Design notes: a three-helix minibinder against a DUF6318 family protein

The target is a DUF6318 family protein from Janibacter hoylei, possibly a single domain of it, and the binder is a minibinder of 64 residues.

Target sequence: MTVAVALTACAEDTSTAGGSDPTSTAVSSESGSTSSSPSASGSSTSDAIVVDTGNMLPPVAGHKTRSGAETFAHHYVDVLGRAGESGDTTTLESLGASDCTACDDAVAQIDADHSKGQTLSTNPYTITEVKATGDPRASVEVTLDVKVKAHERVDSSGKTVESVDAESQTVTAQLEWSDGWEMKAWTVS

Starting design: NPPPIEDKGYELLEKYGVTDVDEEEKVFDEFYKIIYESGKIFSYEELVELFEKVVKEFLKKKNQ

Here is the predicted structure of the unmutated complex.
């Protein structure tokens, strides 16, 4: 259980720009005439879920607000799934705090699998709900409802090593602000 | 490195008695909407002044 184990474990800091998989926003055409950034603070949690900036931290995640924390936590799960698919944990590692055990465990699991030529067949995570509680001046807890799609762990030849059934999970994330949001811990239930 | 504007924003919300979570988020939403739509670069003091105006307008509407 490589990346799915990462979602079932506790979990860290600091963005690094470098996404290779940007996704167009819900409000733009595929002709690429619009860049739909969630910089507008009027965006709902649903709008933040739809907007995908690849590995780049979305601008709203730079706000020291509950919406910023929700956007950061959503981004962390997106990056986790992309790291599982690519085997590249650079951005994922940058989002966790140095003392986030679950973050370190996730990075270590992906790295271990990738050293054997193994990655996920797809990014299996779809976030369906995000809710922050707490005071952004202290700490914020973000609860995420995540659907994990059925997927495979594959080797460098594309051969299936493990098949993983679909499931639903709740991720509870602890965030703190330290010149930006950091993932301090997370658990799966 | 100046402190985040949001720390001052929460201070102003408390000063004016806005403590409901949903109301705080509405004030921040309007604040960032104004900044984004203006396309203008604001100084820290201008941001504080803007936030205070947004809080006062929120309360004016709430108290009607």
């Amino acid at each position: 259980m490589t990346v799915a184990v990462a979602l079932t474990a506790c979990a860290e800091d600091t963005s690094t720009a470098g996404g290779s998989d940007p996704t167009s926003t819900a409000v733009s055409s595929e002709s690429g005439s619009t860049s739909s950034s969630p910089s507008a603070s009027g965006s709902s949690t649903s709008d933040a879920i739809v907007v995908d900036t690849g590995n780049m931290l979305p601008p709203v995640a730079g706000h020291k607000t509950r919406s910023g924390a929700e956007t950061f936590a959503h981004h962390y799960v997106d990056v986790l799934g992309r790291a599982g698919e690519s085997g590249d944990t650079t951005t994922l590692e940058s989002l966790g705090a140095s003392d986030c055990t679950a973050c370190d465990d996730a990075v270590a699991q992906i790295d271990a699998d990738h050293s054997k030529g193994q990655t996920l067949s797809t990014n299996p995570y779809t976030i369906t709900e995000v809710k922050a509680t707490g005071d952004p001046r202290a700490s914020v807890e973000v609860t995420l409802d995540v659907k994990v799609k059925a997927h495979e762990r594959v080797d460098s030849s594309g051969k299936t090593v493990e098949s993983v059934d679909a499931e639903s999970q709740t991720v509870t994330a602890q965030l703190e602000w330290s010149d930006g949001w950091e993932m301090k811990a997370w658990t799966v239930s | 490195n100046p402190p985040p504007i949001e720390d001052k924003g929460y201070e102003l919300l408390e000063k004016y008695g806005v403590t409901d979570v949903d109301e705080e988020e509405k004030v921040f939403d309007e604040f960032y909407k104004i900044i984004y739509e203006s396309g203008k670069i604001f100084s820290y003091e201008e941001l504080v002044e803007l936030f205070e105006k947004v809080v006062k307008e929120f309360l004016k509407k709430k108290n009607q």

The starting design lays its first two helices against the target. The surface they meet is largely basic: the target's Lys64 and Arg66 lie on one stretch with His63, Thr65 and Ser67, and Arg137 sits in a nearby loop beside Asp135 and Pro136. From helix 1, the binder's Asp7 pairs with Lys64, Glu14 pairs with Arg137, and Tyr10 lies over Pro136 and Arg137. From helix 2, Glu24 and Glu25 both pair with Arg66, Phe28 covers Thr65, and Tyr32 covers His63. Helix 3 makes no listed contact. Everything described here, poses and outcomes alike, is computed by structure prediction rather than measured, and real binding may differ. Each design is compared with the best so far, called the incumbent.

The first design carries glutamate 6 to serine, tyrosine 32 to histidine and tyrosine 36 to glutamine. Against the target, this variant is predicted to perform on par with the incumbent, so the starting design stays. Ser6, at the head of helix 1, keeps the contacts Glu6 had with the target's His63 and Lys64. On helix 2, His32 still covers His63 and adds Val60, Thr65 and a hydrogen bond to Ser67, while Gln36 only grazes Val60. The pose differs, and the added contacts bring no predicted gain. Histidine is also aromatic, which may be why position 32 tolerates it.

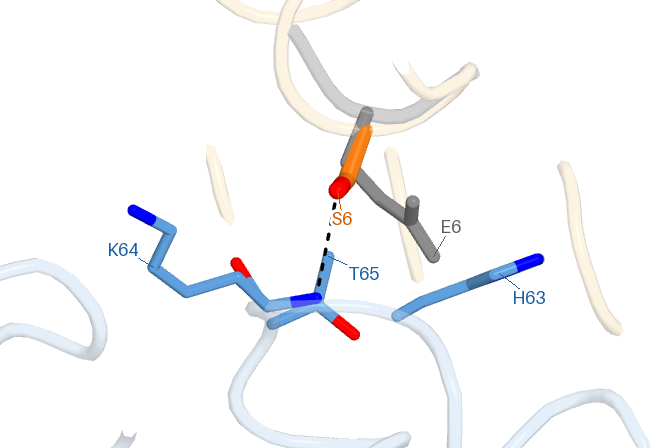
Glutamate 6 to serine, with the old side chain in gray, the new one in orange and the target's His63, Lys64 and Thr65 in blue; the old binder is laid onto the new pose. The close-ups each come from a single predicted structure, whose polar contacts are dashed; some don't hold up in repeat predictions, and the text doesn't count them.

It is phenylalanine 28 to methionine, in the middle of helix 2, whose consequences come next: predicted binding worsens, and the incumbent stands. Both side chains rest on the target's Thr65, so that contact doesn't explain the result. The pose shifts, and Pro4 lets go of Lys64 and Trp177. Methionine is flexible and lacks a ring, so it may cover this spot less firmly than phenylalanine.

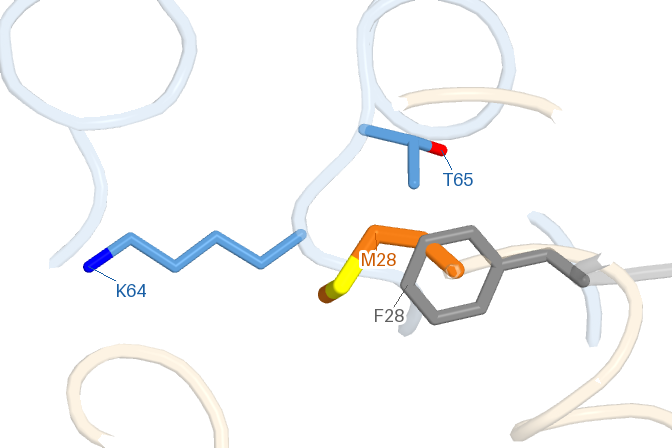
Phenylalanine 28 to methionine, shown with the target's Lys64 and Thr65.

The next design combines glutamate 24 to glutamine, glutamate 25 to glutamine and tyrosine 32 to methionine. Together these likely make it a tighter binder than the incumbent, by prediction, and it becomes the new incumbent. All three residues are on helix 2. Both glutamates give up salt bridges with the target's Arg66. Gln24 instead hydrogen-bonds to Arg137, and Gln25 hydrogen-bonds to the backbone of Arg66 while lying against Arg66 and Pro136. Met32 keeps the contact with His63. Neutral amides can hydrogen-bond without a charged partner, which may suit this mixed patch, though the three mutations can't be separated here.

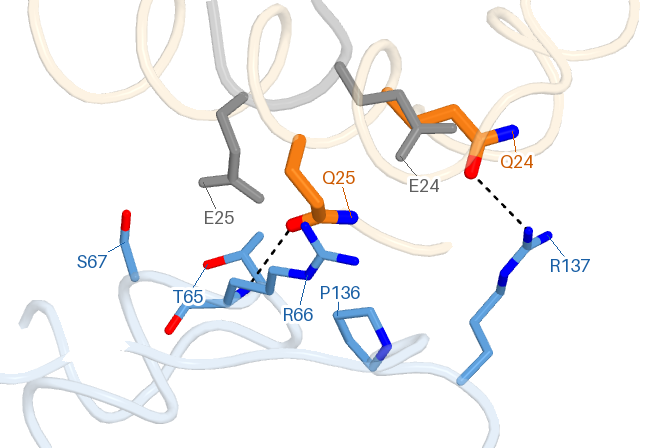
Glutamate 24 to glutamine and glutamate 25 to glutamine, beside the target's Thr65, Arg66, Ser67, Pro136 and Arg137.

The following design changes only position 32, methionine 32 to valine. Carrying it, the complex is predicted to be less stable than the incumbent, which is retained. Either side chain touches the target's His63, so the contact survives in name. Valine is shorter and probably covers less of the histidine.

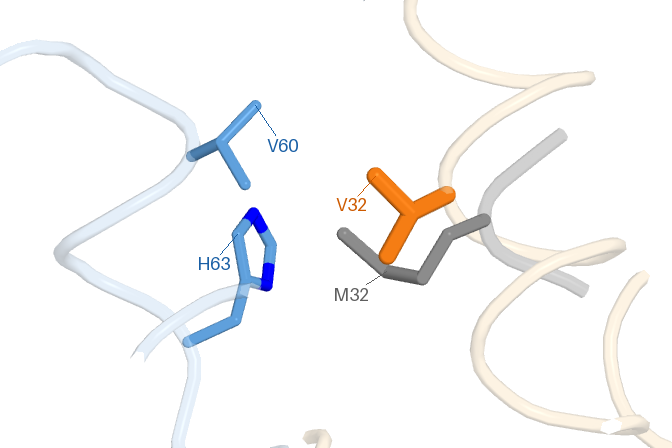
Methionine 32 to valine, shown with the target's Val60 and His63.

Next come tyrosine 10 to tryptophan, aspartate 22 to tryptophan and glutamine 25 to histidine. After these mutations, the binder is predicted to show a large loss in affinity relative to the incumbent, and they are dropped. The model finds no dependable placement, so there are no new contacts to read. In the incumbent, Tyr10 hydrogen-bonds to the backbone of the target's Lys64 and lies on Arg137, Asp22 pairs with Arg66, and Gln25 holds Arg66 and Pro136. Losing the negative charge opposite Arg66 is a plausible cost, but the blame can't be divided.

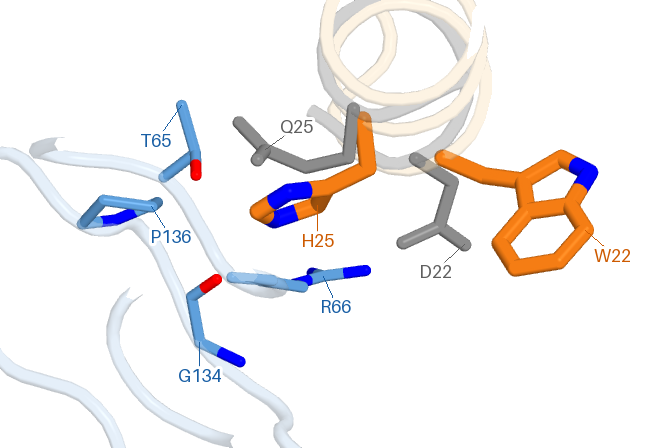
Aspartate 22 to tryptophan and glutamine 25 to histidine, near the target's Thr65, Arg66, Gly134 and Pro136, with the variant laid onto the earlier design's pose.

Aspartate 7 to threonine, valine 21 to tyrosine and aspartate 22 to glutamate vs. the incumbent: much weaker, by prediction. The incumbent is unchanged. Asp7 had paired with the target's Lys64, Val21 had rested on Asp135 and Asp22 had paired with Arg66. No reliable pose shows what replaces them. Threonine has no charge to offer Lys64, which may contribute; the shares of the other two mutations stay unknown.

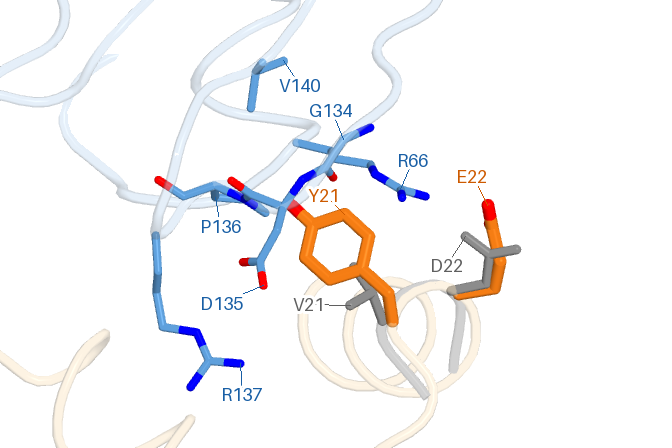
Valine 21 to tyrosine and aspartate 22 to glutamate, near the target's Arg66, Gly134, Asp135, Pro136, Arg137 and Val140, with the variant laid onto the earlier design's pose.

The next design has valine 21 to serine, aspartate 22 to glutamate and glutamine 25 to leucine. Against the target, this variant is predicted to perform far worse than the incumbent, and it is set aside. All three positions are on the early part of helix 2, facing the target's Arg66 and the loop with Asp135 and Pro136. Again the model settles on no trustworthy arrangement. Leucine can't make the side-chain hydrogen bond that Gln25 makes to the backbone of Arg66, one likely loss among three changes.

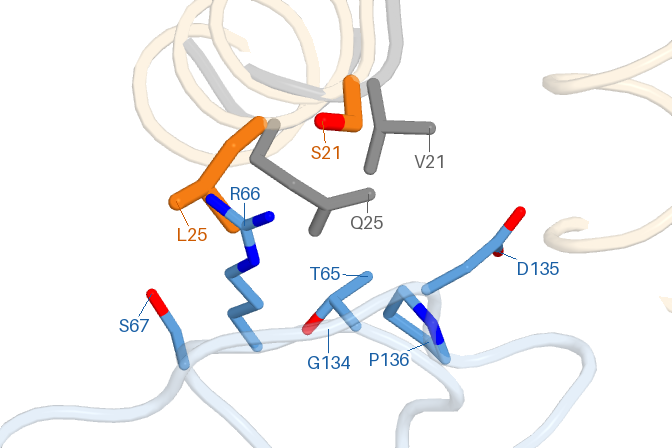
Valine 21 to serine and glutamine 25 to leucine, near the target's Thr65, Arg66, Ser67, Gly134, Asp135 and Pro136, with the variant laid onto the earlier design's pose.

It is glutamine 25 to histidine, aspartate 29 to leucine and tyrosine 36 to asparagine whose combined consequences are reported now: predicted binding worsens greatly, and the incumbent remains. These residues run along helix 2. In the incumbent, Asp29 hydrogen-bonds to the target's Ser67, and Tyr36 covers Pro59 and Val60 and hydrogen-bonds to His63. The new pose is too uncertain to interpret. Leucine can't hydrogen-bond through its side chain, and asparagine lacks tyrosine's ring, so either could hurt.

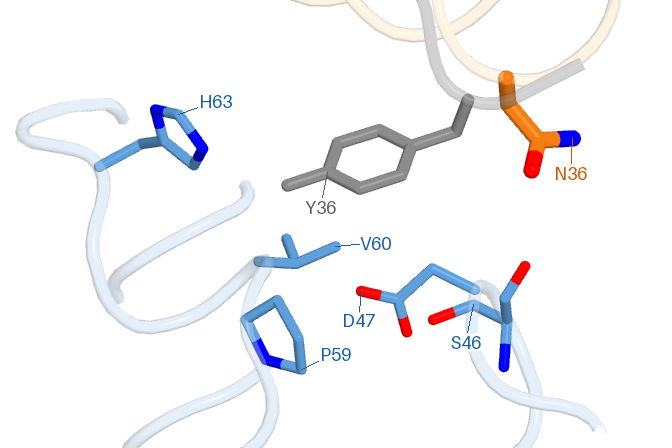
Tyrosine 36 to asparagine, near the target's Ser46, Asp47, Pro59, Val60 and His63, with the variant laid onto the earlier design's pose.

Tyrosine 10 to alanine, a single mutation on helix 1, likely makes the design a far looser binder than the incumbent, by prediction, and isn't carried forward. Tyr10 had joined the backbone of the target's Lys64 to the surface of Arg137. Alanine has neither the ring nor the hydroxyl, and with it the predicted placement becomes unreliable. With nothing else changed, the loss belongs to this position.

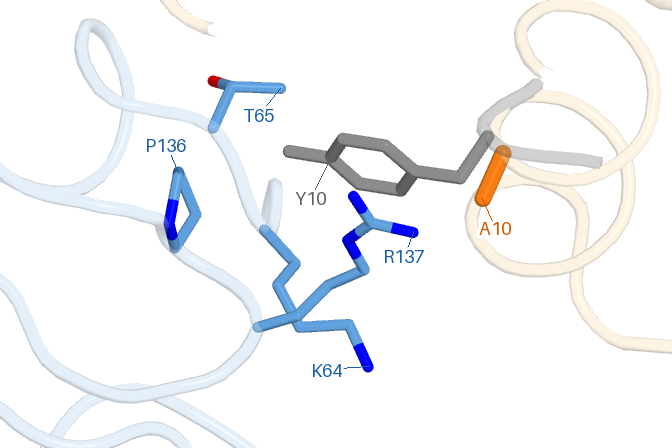
Tyrosine 10 to alanine, near the target's Lys64, Thr65, Pro136 and Arg137, with the variant laid onto the earlier design's pose.

The next mutation is aspartate 29 to asparagine. Carrying it, the complex is predicted to be less stable than the incumbent, which stays in place. Asn29 still hydrogen-bonds to the target's Ser67, so that contact doesn't account for the drop. The pose shifts and Glu6 comes away from Lys64. The missing negative charge, on a surface rich in lysine and arginine, may be the reason.

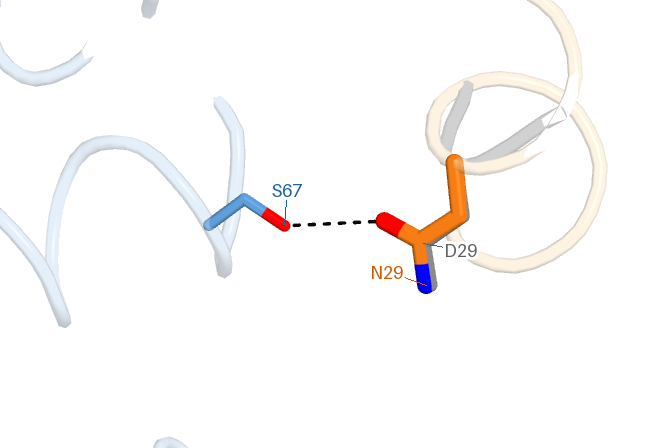
Aspartate 29 to asparagine, shown with the target's Ser67, the old binder laid onto the new pose.

Position 32 changes again, methionine 32 to tyrosine. After this mutation, the binder is predicted to show a gain in affinity over the incumbent, and it takes over that role. Tyr32 covers the target's His63, as Met32 did, but Tyr36 now rests on His63 too. Glu6 loses its hydrogen bond to that histidine. An aromatic ring probably suits His63 better than methionine's flexible chain. This restores the starting residue, now alongside Gln24 and Gln25.

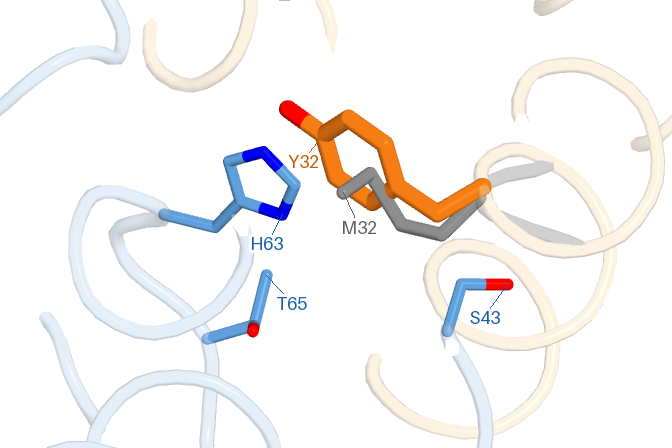
Methionine 32 to tyrosine, near the target's Ser43, His63 and Thr65, with the old binder laid onto the new pose.

Tyrosine 10 to tryptophan, aspartate 29 to tyrosine and leucine 47 to glutamate vs. the incumbent: much weaker, by prediction, so none is kept. Trp10 spreads over the target's Lys64, Pro136 and Arg137 but loses the hydrogen bond to the backbone of Lys64. Tyr29 merely brushes Ser67, and Asp7 drops its salt bridge with Lys64. Position 47, on helix 3, has no steady target contact before or after. The lost polar contacts may outweigh Trp10's extra coverage, though no one mutation can be singled out.

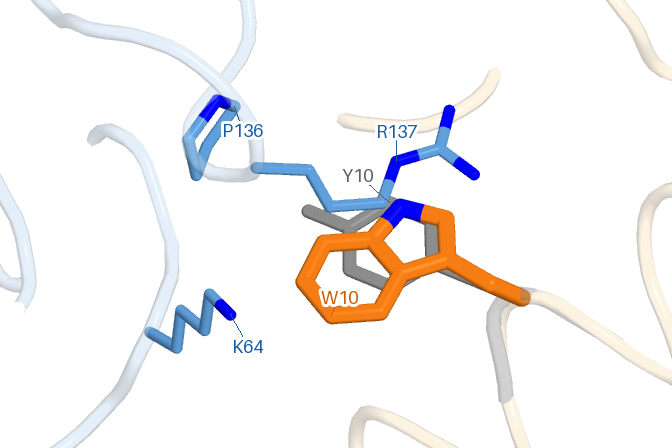
Tyrosine 10 to tryptophan, near the target's Lys64, Pro136 and Arg137, with the old binder laid onto the new pose.

Next is glutamate 6 to lysine. Against the target, this variant is predicted to perform far worse than the incumbent, which is kept. Glu6 had rested on the target's His63 and Lys64; with lysine there, no pose can be trusted. Placing a positive charge beside Lys64 should be repulsive, a simple explanation for the loss.

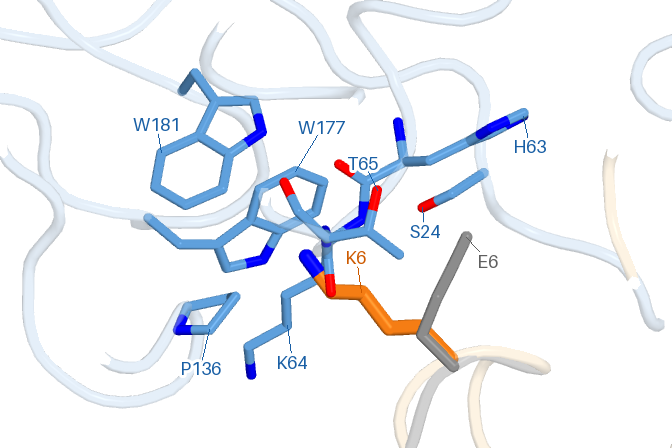
Glutamate 6 to lysine, near the target's Ser24, His63, Lys64, Thr65, Pro136, Trp177 and Trp181, with the variant laid onto the earlier design's pose.

It is glutamine 24 to proline, isoleucine 35 to glycine and glycine 39 to phenylalanine whose consequences follow: predicted binding worsens greatly, and the incumbent holds its place. Only Gln24 had touched the target, through a hydrogen bond to Arg137. Ile35, on helix 2, and Gly39, in the loop after it, had no steady contact. Proline and glycine both disfavor helices, so helix 2 itself may suffer, but the model gives no firm pose to confirm this.

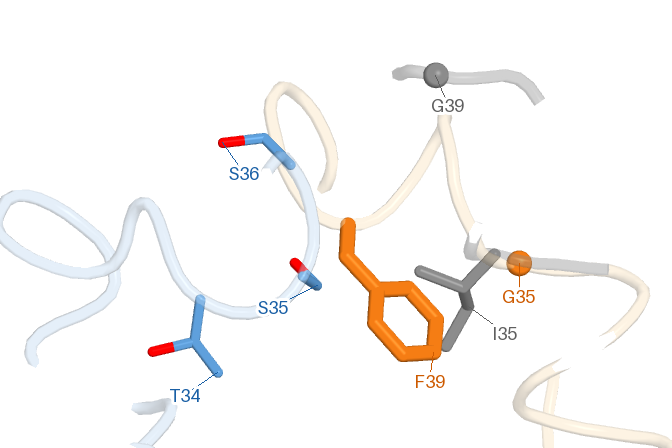
Isoleucine 35 to glycine and glycine 39 to phenylalanine, near the target's Thr34, Ser35 and Ser36, with the variant laid onto the earlier design's pose.

The next design brings valine 21 to aspartate, glycine 39 to leucine and tyrosine 44 to leucine. Together they likely make it a far looser binder than the incumbent, by prediction, and are discarded. Val21 had rested on the target's Asp135, while positions 39 and 44 had no steady contact. A second negative charge near Asp135 should be unfavorable, but the pose is unreliable and the other mutations may matter as much.

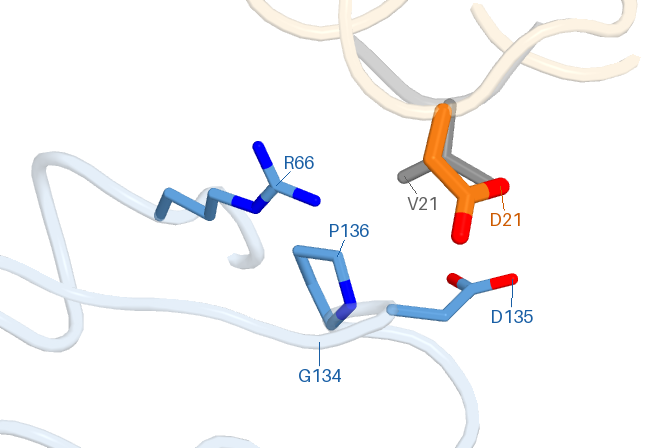
Valine 21 to aspartate, near the target's Arg66, Gly134, Asp135 and Pro136, with the variant laid onto the earlier design's pose.

Position 6 returns with glutamate 6 to aspartate. Carrying it, the complex is predicted to be more stable than the incumbent, and this design replaces it. Asp6 hydrogen-bonds to the backbone of the target's Lys64 and rests on the same residue, whereas Glu6 had lain across His63 and Lys64 without that bond. The shorter acid keeps the negative charge and may simply fit closer to Lys64.

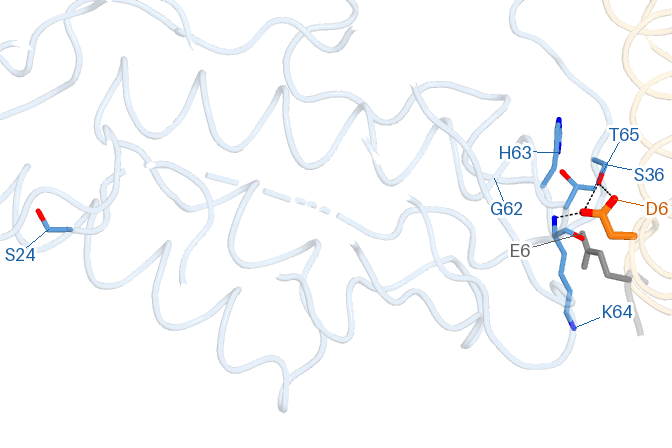
Glutamate 6 to aspartate, near the target's Ser24, Ser36, Gly62, His63, Lys64 and Thr65.

Position 10 is then changed alone, tyrosine 10 to glutamate. After this mutation, the binder is predicted to show a large loss in affinity relative to the incumbent, which survives. Glu10 still lies on the target's Arg137, but the hydrogen bond to the backbone of Lys64 is gone and the pose shifts. A negative charge near Arg137 apparently doesn't make up for the lost aromatic ring.

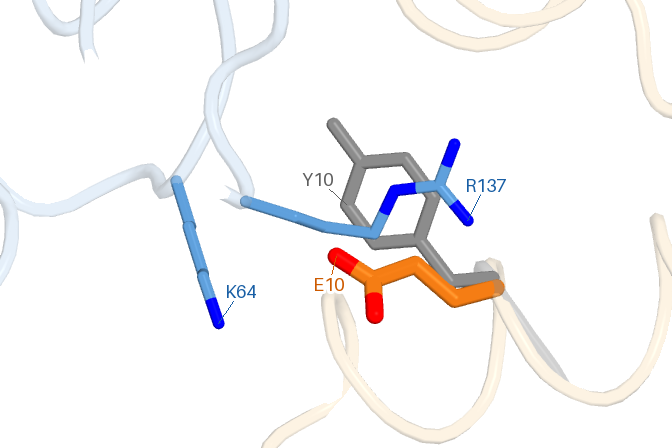
Tyrosine 10 to glutamate, near the target's Lys64 and Arg137, with the old binder laid onto the new pose.

Valine 21 to arginine vs. the incumbent: much weaker, by prediction, and the incumbent stays. Val21 had rested on the target's Asp135; Arg21 lies on His63 instead, in a different pose. Arginine is much larger than valine and positively charged, so it probably can't share the old arrangement next to Arg66.

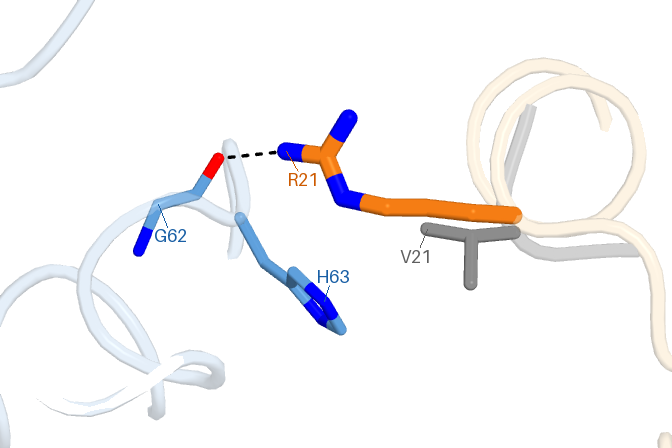
Valine 21 to arginine, near the target's Gly62 and His63, with the old binder laid onto the new pose.

The best design overall is therefore the one that gained aspartate at position 6. It differs from the starting design by Asp6, Gln24 and Gln25, and is predicted to bind far better.

Final design: NPPPIDDKGYELLEKYGVTDVDEQQKVFDEFYKIIYESGKIFSYEELVELFEKVVKEFLKKKNQ

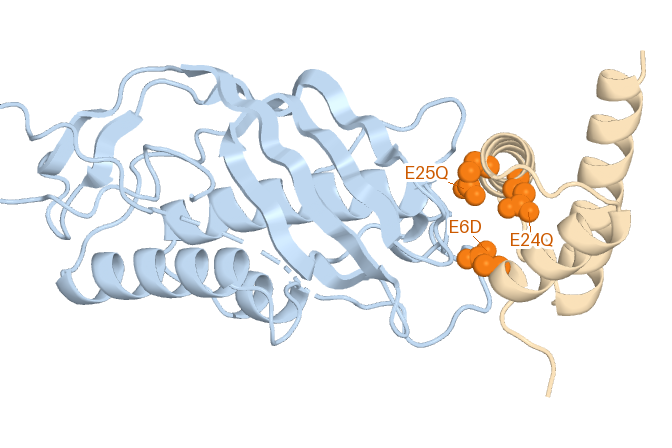
The whole final complex, with the target in pale blue, the binder in pale orange and the side chains that differ from the start as orange spheres.

What this target wants from a binder, as far as the predictions go, is a pair of helices with well-placed acids, amides and aromatic rings. On helix 1, the predictions favor tyrosine at position 10, touching the target's Lys64 and Arg137: alanine and glutamate each fail there alone, and tryptophan fails in both combinations that include it. Position 6 favors a short acid beside Lys64 and should not carry lysine. Asp7 and Glu14 pair with Lys64 and Arg137, but Asp7 was changed only within a group and Glu14 never.

On helix 2, the predictions favor an aromatic residue at position 32 over His63, with tyrosine ahead of methionine and methionine ahead of valine. Phenylalanine is favored over methionine at position 28, against Thr65, and aspartate over asparagine at position 29, by Ser67. Position 21 does best with valine near Asp135; arginine fails alone, and serine, tyrosine and aspartate fail in company. Asp22 faces Arg66, but its replacements were never tested alone. Gln24 and Gln25 arrived together with Met32; since putting tyrosine back at 32 helped further, the glutamines probably carry that earlier gain, though their separate shares are unknown. Tyr36 looks useful against Val60 and His63, on contacts more than on any isolated test.

The things to avoid are a positive charge beside Lys64, the loss of the ring at position 10, and a large charged side chain at position 21. Proline or glycine within helix 2 is also a poor bet, though that warning rests on a single combined design. Keeping a contact is not enough in itself: several weaker variants still touch the same target residue, so the size, charge and shape of the side chain making the contact appear to matter too.